# A minibinder interface for a Burkholderia immunity protein

The target is an immunity protein of a contact-dependent growth inhibition system from the Burkholderia cepacia complex, or possibly one domain of it. Its site comprises a strand available for backbone pairing, a neighbouring helix and a loop near the C-terminus.

Target sequence: MSDVKPWRGAAIYRNQDFIFIGTESGYSVSIADPDGGSYFLDTGADDETLGRSLNDALLKSRFITPQQRAENPLFFDFRLVGQNYKKWVDGLLTRFGYKRAYPNFCV

Starting minibinder, 80 residues: MAKNRPLVVEVERDEDDDDPGRPIVKIIIRLGAEFLEGADFDNALEELRELFGRPKDAAERELIELVVKIFRFYRKELRA

Initially, binder strand 2 pairs with target R8 to R14, binder helix 3 lies along target D47 to N55, and binder strand 1 and the loop after it meet target Y98 to F105. Each step mutates the reference, the best design so far, and is compared with it. All structures and binding outcomes here are computer predictions, not measurements.

## The paired strand and helix 3

Step 1 combines E12M, I27L, L63F and F71H, and computed binding is essentially unchanged. Binder M12, L27 and F63 keep the same target partners, F105, I12 and R14 respectively, while position 71 has no consistent contact before or after. The starting design remains the reference.

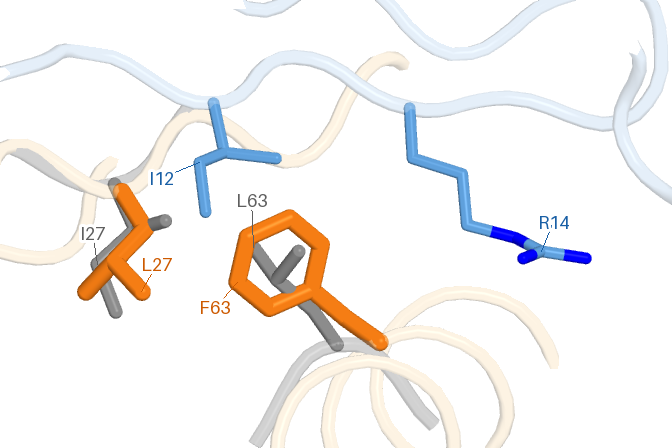
I27L and L63F beside target I12 and R14, with old side chains gray, new ones orange and target residues blue. Throughout, dashed lines are the polar contacts of just the one model drawn; the text counts only contacts that most of the models share.

Step 2 makes E15M, A33L and K69R, with a neutral predicted effect. Binder L33 gains a backbone hydrogen bond with target P6, and R69 preserves the salt bridge to target D47 while reaching the backbone of A45. The added contacts bring no evident benefit, and the mutations are not kept.

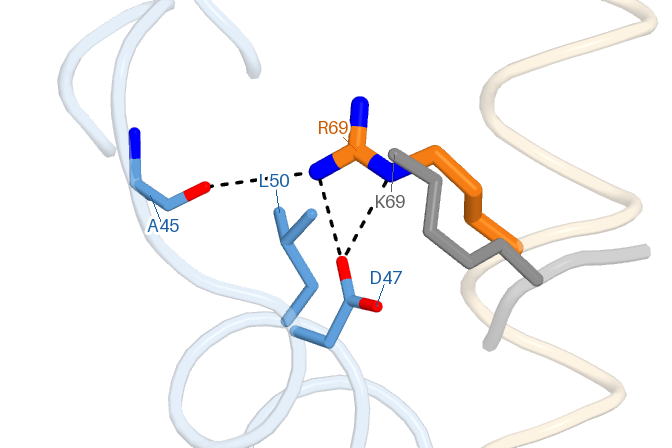
K69R with target A45, D47 and L50.

## The binder loop and the end of helix 3

With D16I and F73Y in step 3, the modelled interface improves. Binder position 16 gives up its salt bridge to target R100, which the isoleucine only grazes. Binder Y73 retains the ring's contacts with target E48 and G51 and adds D47. Tyrosine may suit this polar end of the target helix, but either mutation could be responsible. Both enter the reference.

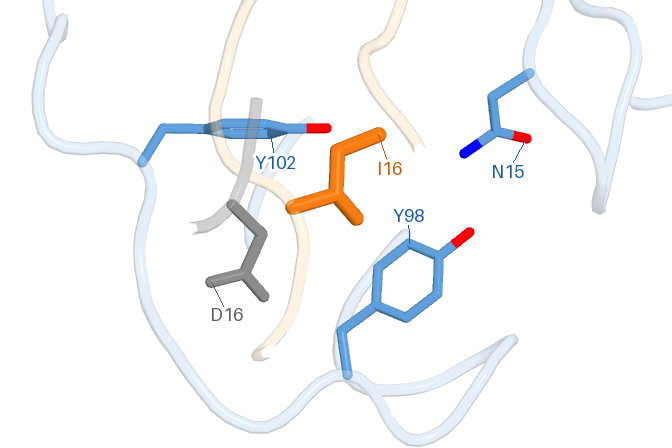
D16I near target N15, Y98 and Y102, with the old binder superimposed on the new pose.

Step 4 introduces D14A, D19H, I27M and Y74L, and computed binding goes up sharply. Where binder Y74 lay against target N55 and L58, leucine meets G51, L54 and N55, plausibly fitting the space beside the glycine. Binder H19 reaches target Y98, A14 loses the aspartate's hydrogen bond to target Y85, and M27 maintains the strand pairing. All four are carried forward, their contributions unresolved.

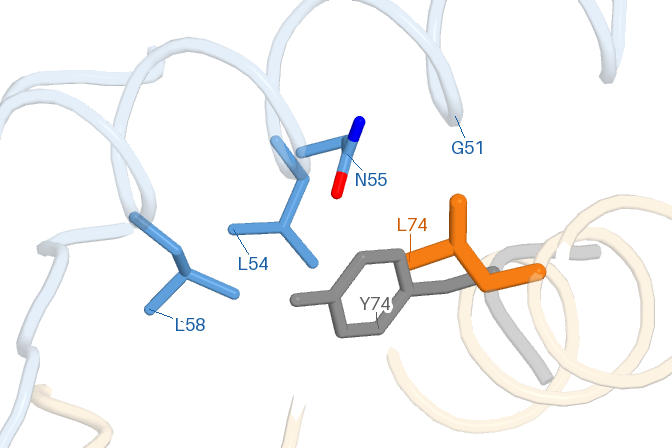
Y74L with target G51, L54, N55 and L58.

## Side chains facing the target's helix and sheet

In step 5, D18E, I28H and I70H have a strongly negative predicted effect. Binder I70 rested on target L50 and L54; histidine leaves L54 and hydrogen-bonds to the backbone of G51, probably a poor exchange on a hydrophobic patch. The longer binder E18 also shifts its salt bridge from target K99 to R100. The reference stands.

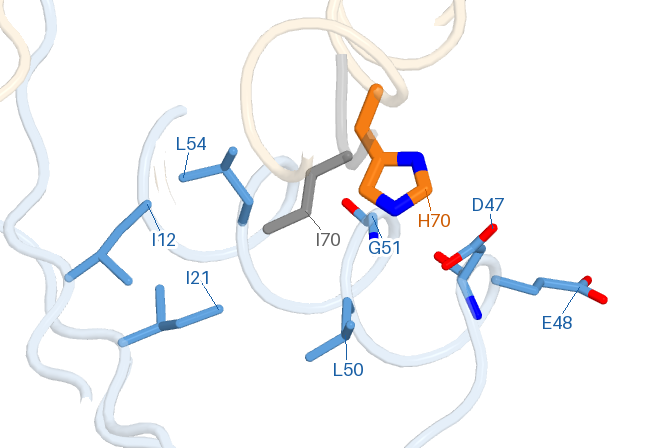
I70H among target D47, L50, G51 and L54.

Step 6 tries E12D, K26A, R30Y and K69I, and computed binding goes down. The binder loses hydrogen bonds from position 12 to the target C106 backbone and from 26 to target Y13, while Y30 bonds to target S30 instead of S28. Binder I69 still touches target D47 but cannot pair with its charge, one plausible cost among several. Nothing is kept.

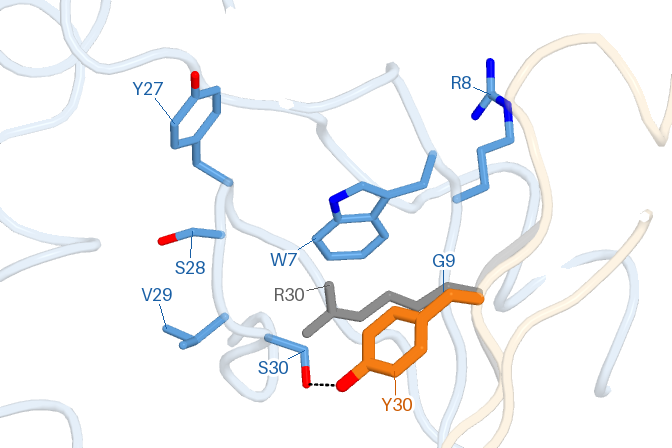
R30Y beside target W7, S28, V29 and S30.

P23R and I29V, in step 7, leave the modelled interface about as good as before. Binder V29 keeps its backbone bond with target A10, while its side-chain contact moves from target I12 to A10. Binder position 23 stays at the margin, and the reference is unchanged.

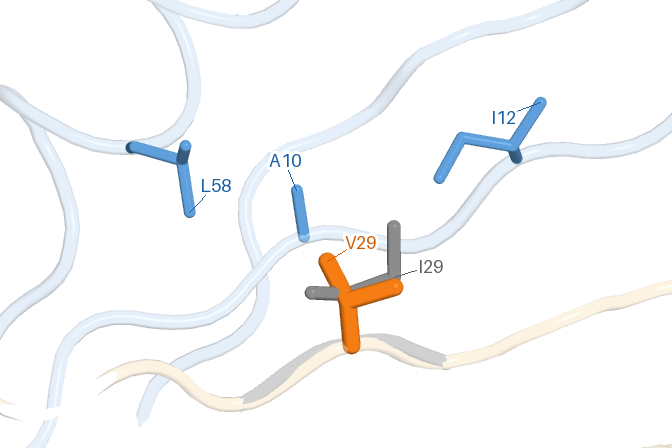
I29V with target A10, I12 and L58.

## The target's basic loop

Step 8 brings D18G, L63R and V67L, and the modelled interface deteriorates badly. Glycine removes binder D18's salt bridge and hydrogen bond to target K99. Binder positions 63 and 67 both lose contact with target I12, so lost charge pairing and lost hydrophobic packing are each credible causes. The set is dropped.

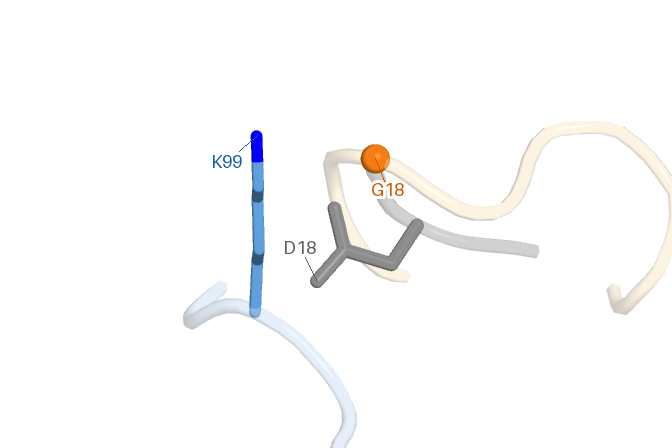
D18G beside target K99.

For D17L, D18N and F71Y in step 9, the predicted effect is large and negative. Binder L17 preserves the backbone bond with target R100, but N18, similar to aspartate in shape yet uncharged, loses the salt bridge to target K99. That suggests the charge matters, although binder Y71 also gives up contact with target L54. The reference stays.

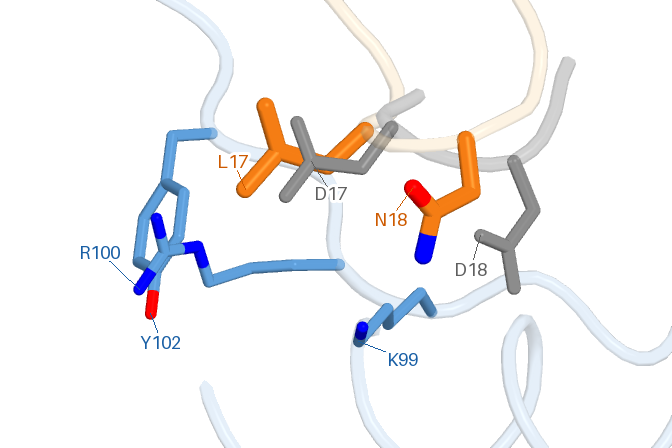
D17L and D18N near target K99, R100 and Y102.

## Strand 2 and its flanks

Step 10 makes V25Y, K26L, G32W and I70N, and computed binding goes down steeply. The binder can no longer be placed reliably on the target, so there are no new contacts to interpret. Putting asparagine where binder I70 covered target L50 and L54 is one possible cause. The design is set aside.

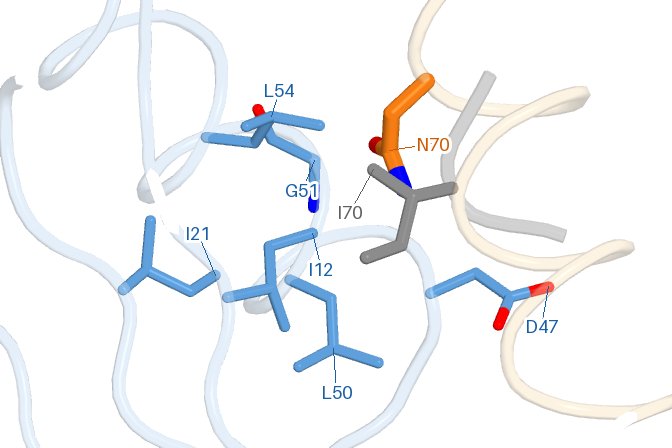
I70N with target I12, L50, G51 and L54.

Step 11 combines P23T, K26L and K69R, and the predicted effect is positive. Binder L26 lies against target Y13 without lysine's hydrogen bond, R69 adds a bond to the target A45 backbone while holding D47, and T23 remains peripheral. All three join the reference. K69R was part of a neutral set in step 2 and K26L of a very unfavorable one in step 10, so neither can be credited alone.

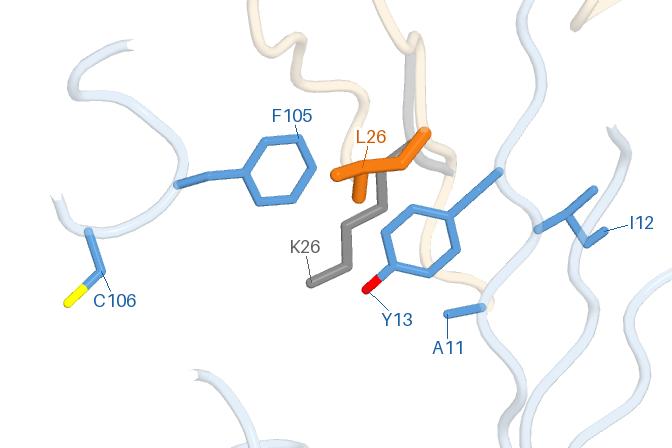
K26L beside target A11, Y13 and F105.

After R13P, I29V and G32R in step 12, the modelled interface deteriorates. The shorter binder V29 no longer reaches target L54, and binder E15 loses its backbone bond with target Y102. Since I29V was tolerated in step 7, the cost may instead come from R32 or from proline disturbing binder strand 1, though both only skim the target. None is adopted.

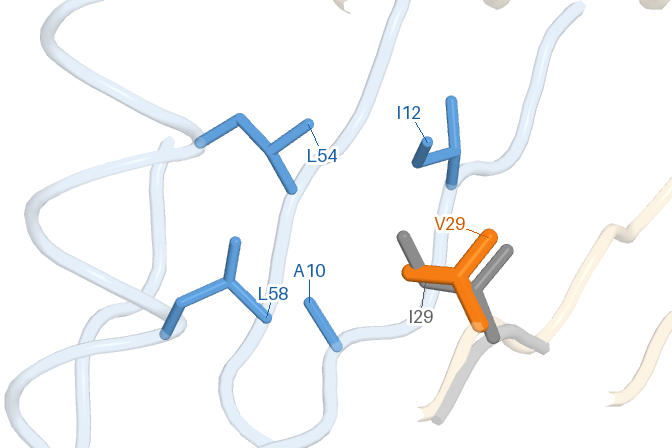
I29V with target A10, I12, L54 and L58.

Step 13 introduces L26A, I29A, L36Y and L63Y, and computed binding falls far below the reference, which stays. Binder A29 retains strand pairing but loses its packing against target A10 and L54. Binder Y36 hydrogen-bonds to target N55, and Y63 trades packing against target I12 for a bond to its backbone. These polar gains apparently cannot replace the hydrophobic contacts.

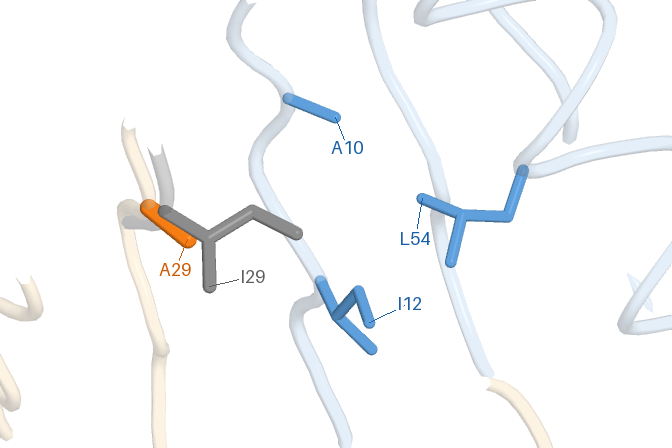
I29A near target A10, I12 and L54.

## The binder loop and adjoining strands

In step 14, I16H, M27I, I28A and L63A make the modelled interface deteriorate markedly. Binder I16 sat against target Y98 and A101; histidine leaves A101 for R100 and Y102, and binder E15 and D17 lose hydrogen bonds to the target loop's backbone. Binder A63 also falls short of target I12. The mutations are discarded.

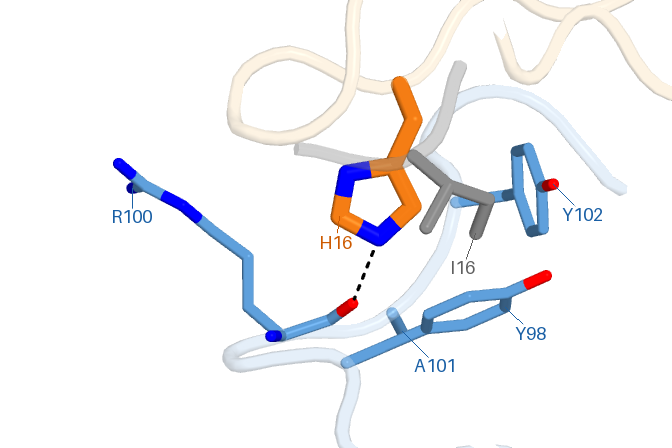
I16H with target Y98, R100, A101 and Y102.

Step 15 joins I16H and M27I with L26K, and the predicted effect is strongly negative. Binder K26 recovers its hydrogen bond to target Y13, yet the same loop bonds disappear with binder L63 intact. This suggests H16 rearranges the loop, although M27I is also common to both steps. The reference holds.

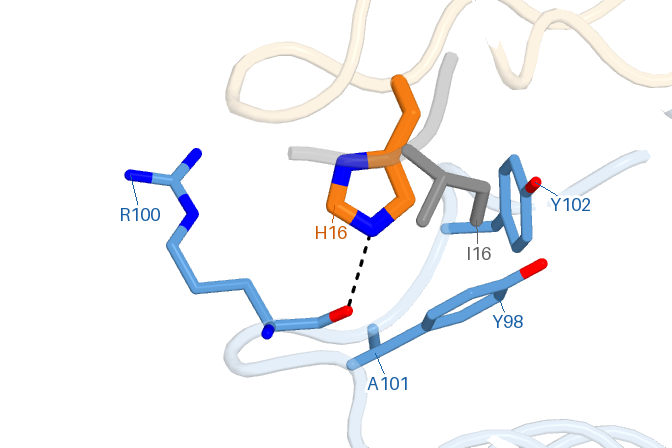
I16H beside target Y98, R100, A101 and Y102.

With R5S and T23R in step 16, computed binding goes down. Binder position 5 has no lasting target contact, and position 23 only brushes target R14 and N15 with either side chain. The contacts do not explain the loss, and neither mutation is kept.

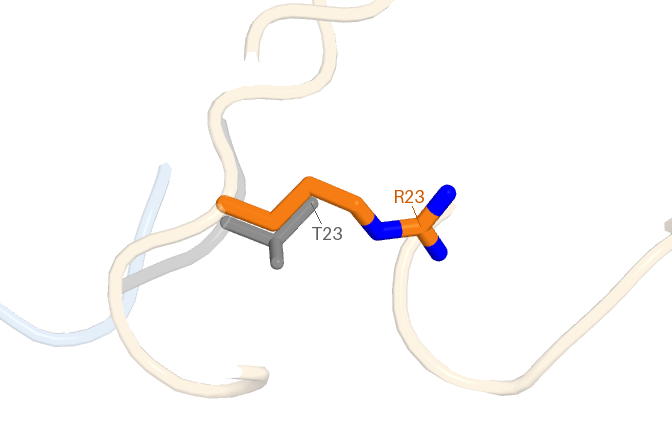
T23R, with no target residue near enough to be drawn.

Step 17 makes I16F and L66F, and the modelled interface deteriorates severely. Both rings extend the old contacts, binder F16 to target L92 and L93 and binder F66 to target I12. However, binder L63 loses target I12, and binder E62 loses its salt bridge to target R14. The extra bulk may displace useful neighbours, and the pair is dropped.

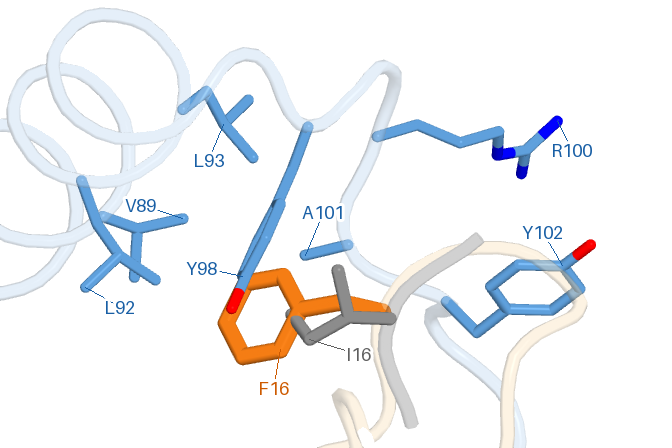
I16F among target L92, L93, Y98 and A101.

A14L, H19F and V67L, in step 18, send computed binding down by a large margin. Binder A14 rested against target F105, whereas leucine merely grazes target N104. Binder L67 still meets target I12, but binder L66 and L74 lose target R14 and L54 respectively, perhaps through a shift of helix 3. Binder position 19 stays marginal, and the reference is retained.

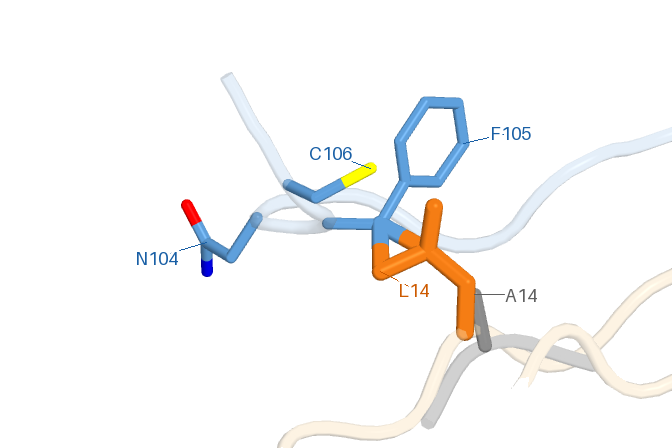
A14L near target N104, F105 and C106.

## The whole interface

The best design is the reference from step 11, carrying D14A, D16I, D19H, P23T, K26L, I27M, K69R, F73Y and Y74L. Its computed binding is far above that of the start, and its interface is modelled with confidence.

Final sequence: MAKNRPLVVEVERAEIDDHPGRTIVLMIIRLGAEFLEGADFDNALEELRELFGRPKDAAERELIELVVRIFRYLRKELRA

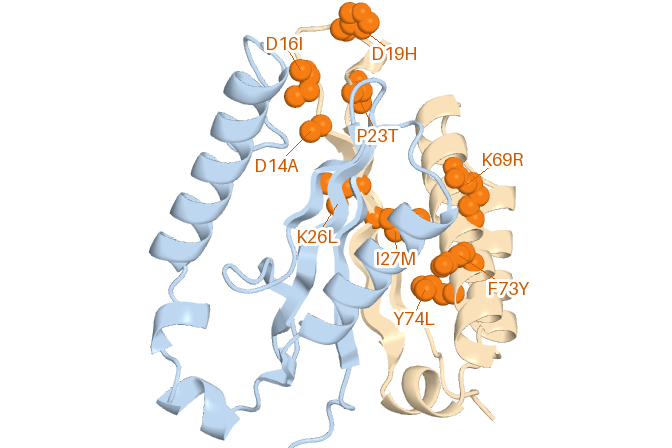
The final complex, with the target pale blue, the binder pale orange and side chains that differ from the start as orange spheres.

The predictions favor a binder strand that pairs through positions 25, 27, 29 and 31 with target R14, I12, A10 and R8. Around it, they favor medium-sized aliphatic side chains: binder L63 and V67 on target I12, and binder I29, L66, I70 and L74 over the patch formed by target L50 and L54. At the acidic end of that helix, they favor a positive charge at binder 69 for target D47, with Y73 alongside.

Against the target's C-terminal loop, the favored binder has a small A14, an aliphatic I16, backbone hydrogen bonds from positions 15 and 17, and aspartate at 18. Every set replacing D18 fares much worse, although its salt bridge is not a steady feature of the final model.

The predictions argue against polar residues at binder 70, histidine or phenylalanine at 16, added bulk at 66 or 67, and alanine at 29 or 63. Because the mutations all come in groups, these preferences are inferences, and added contacts alone do not reliably raise computed binding.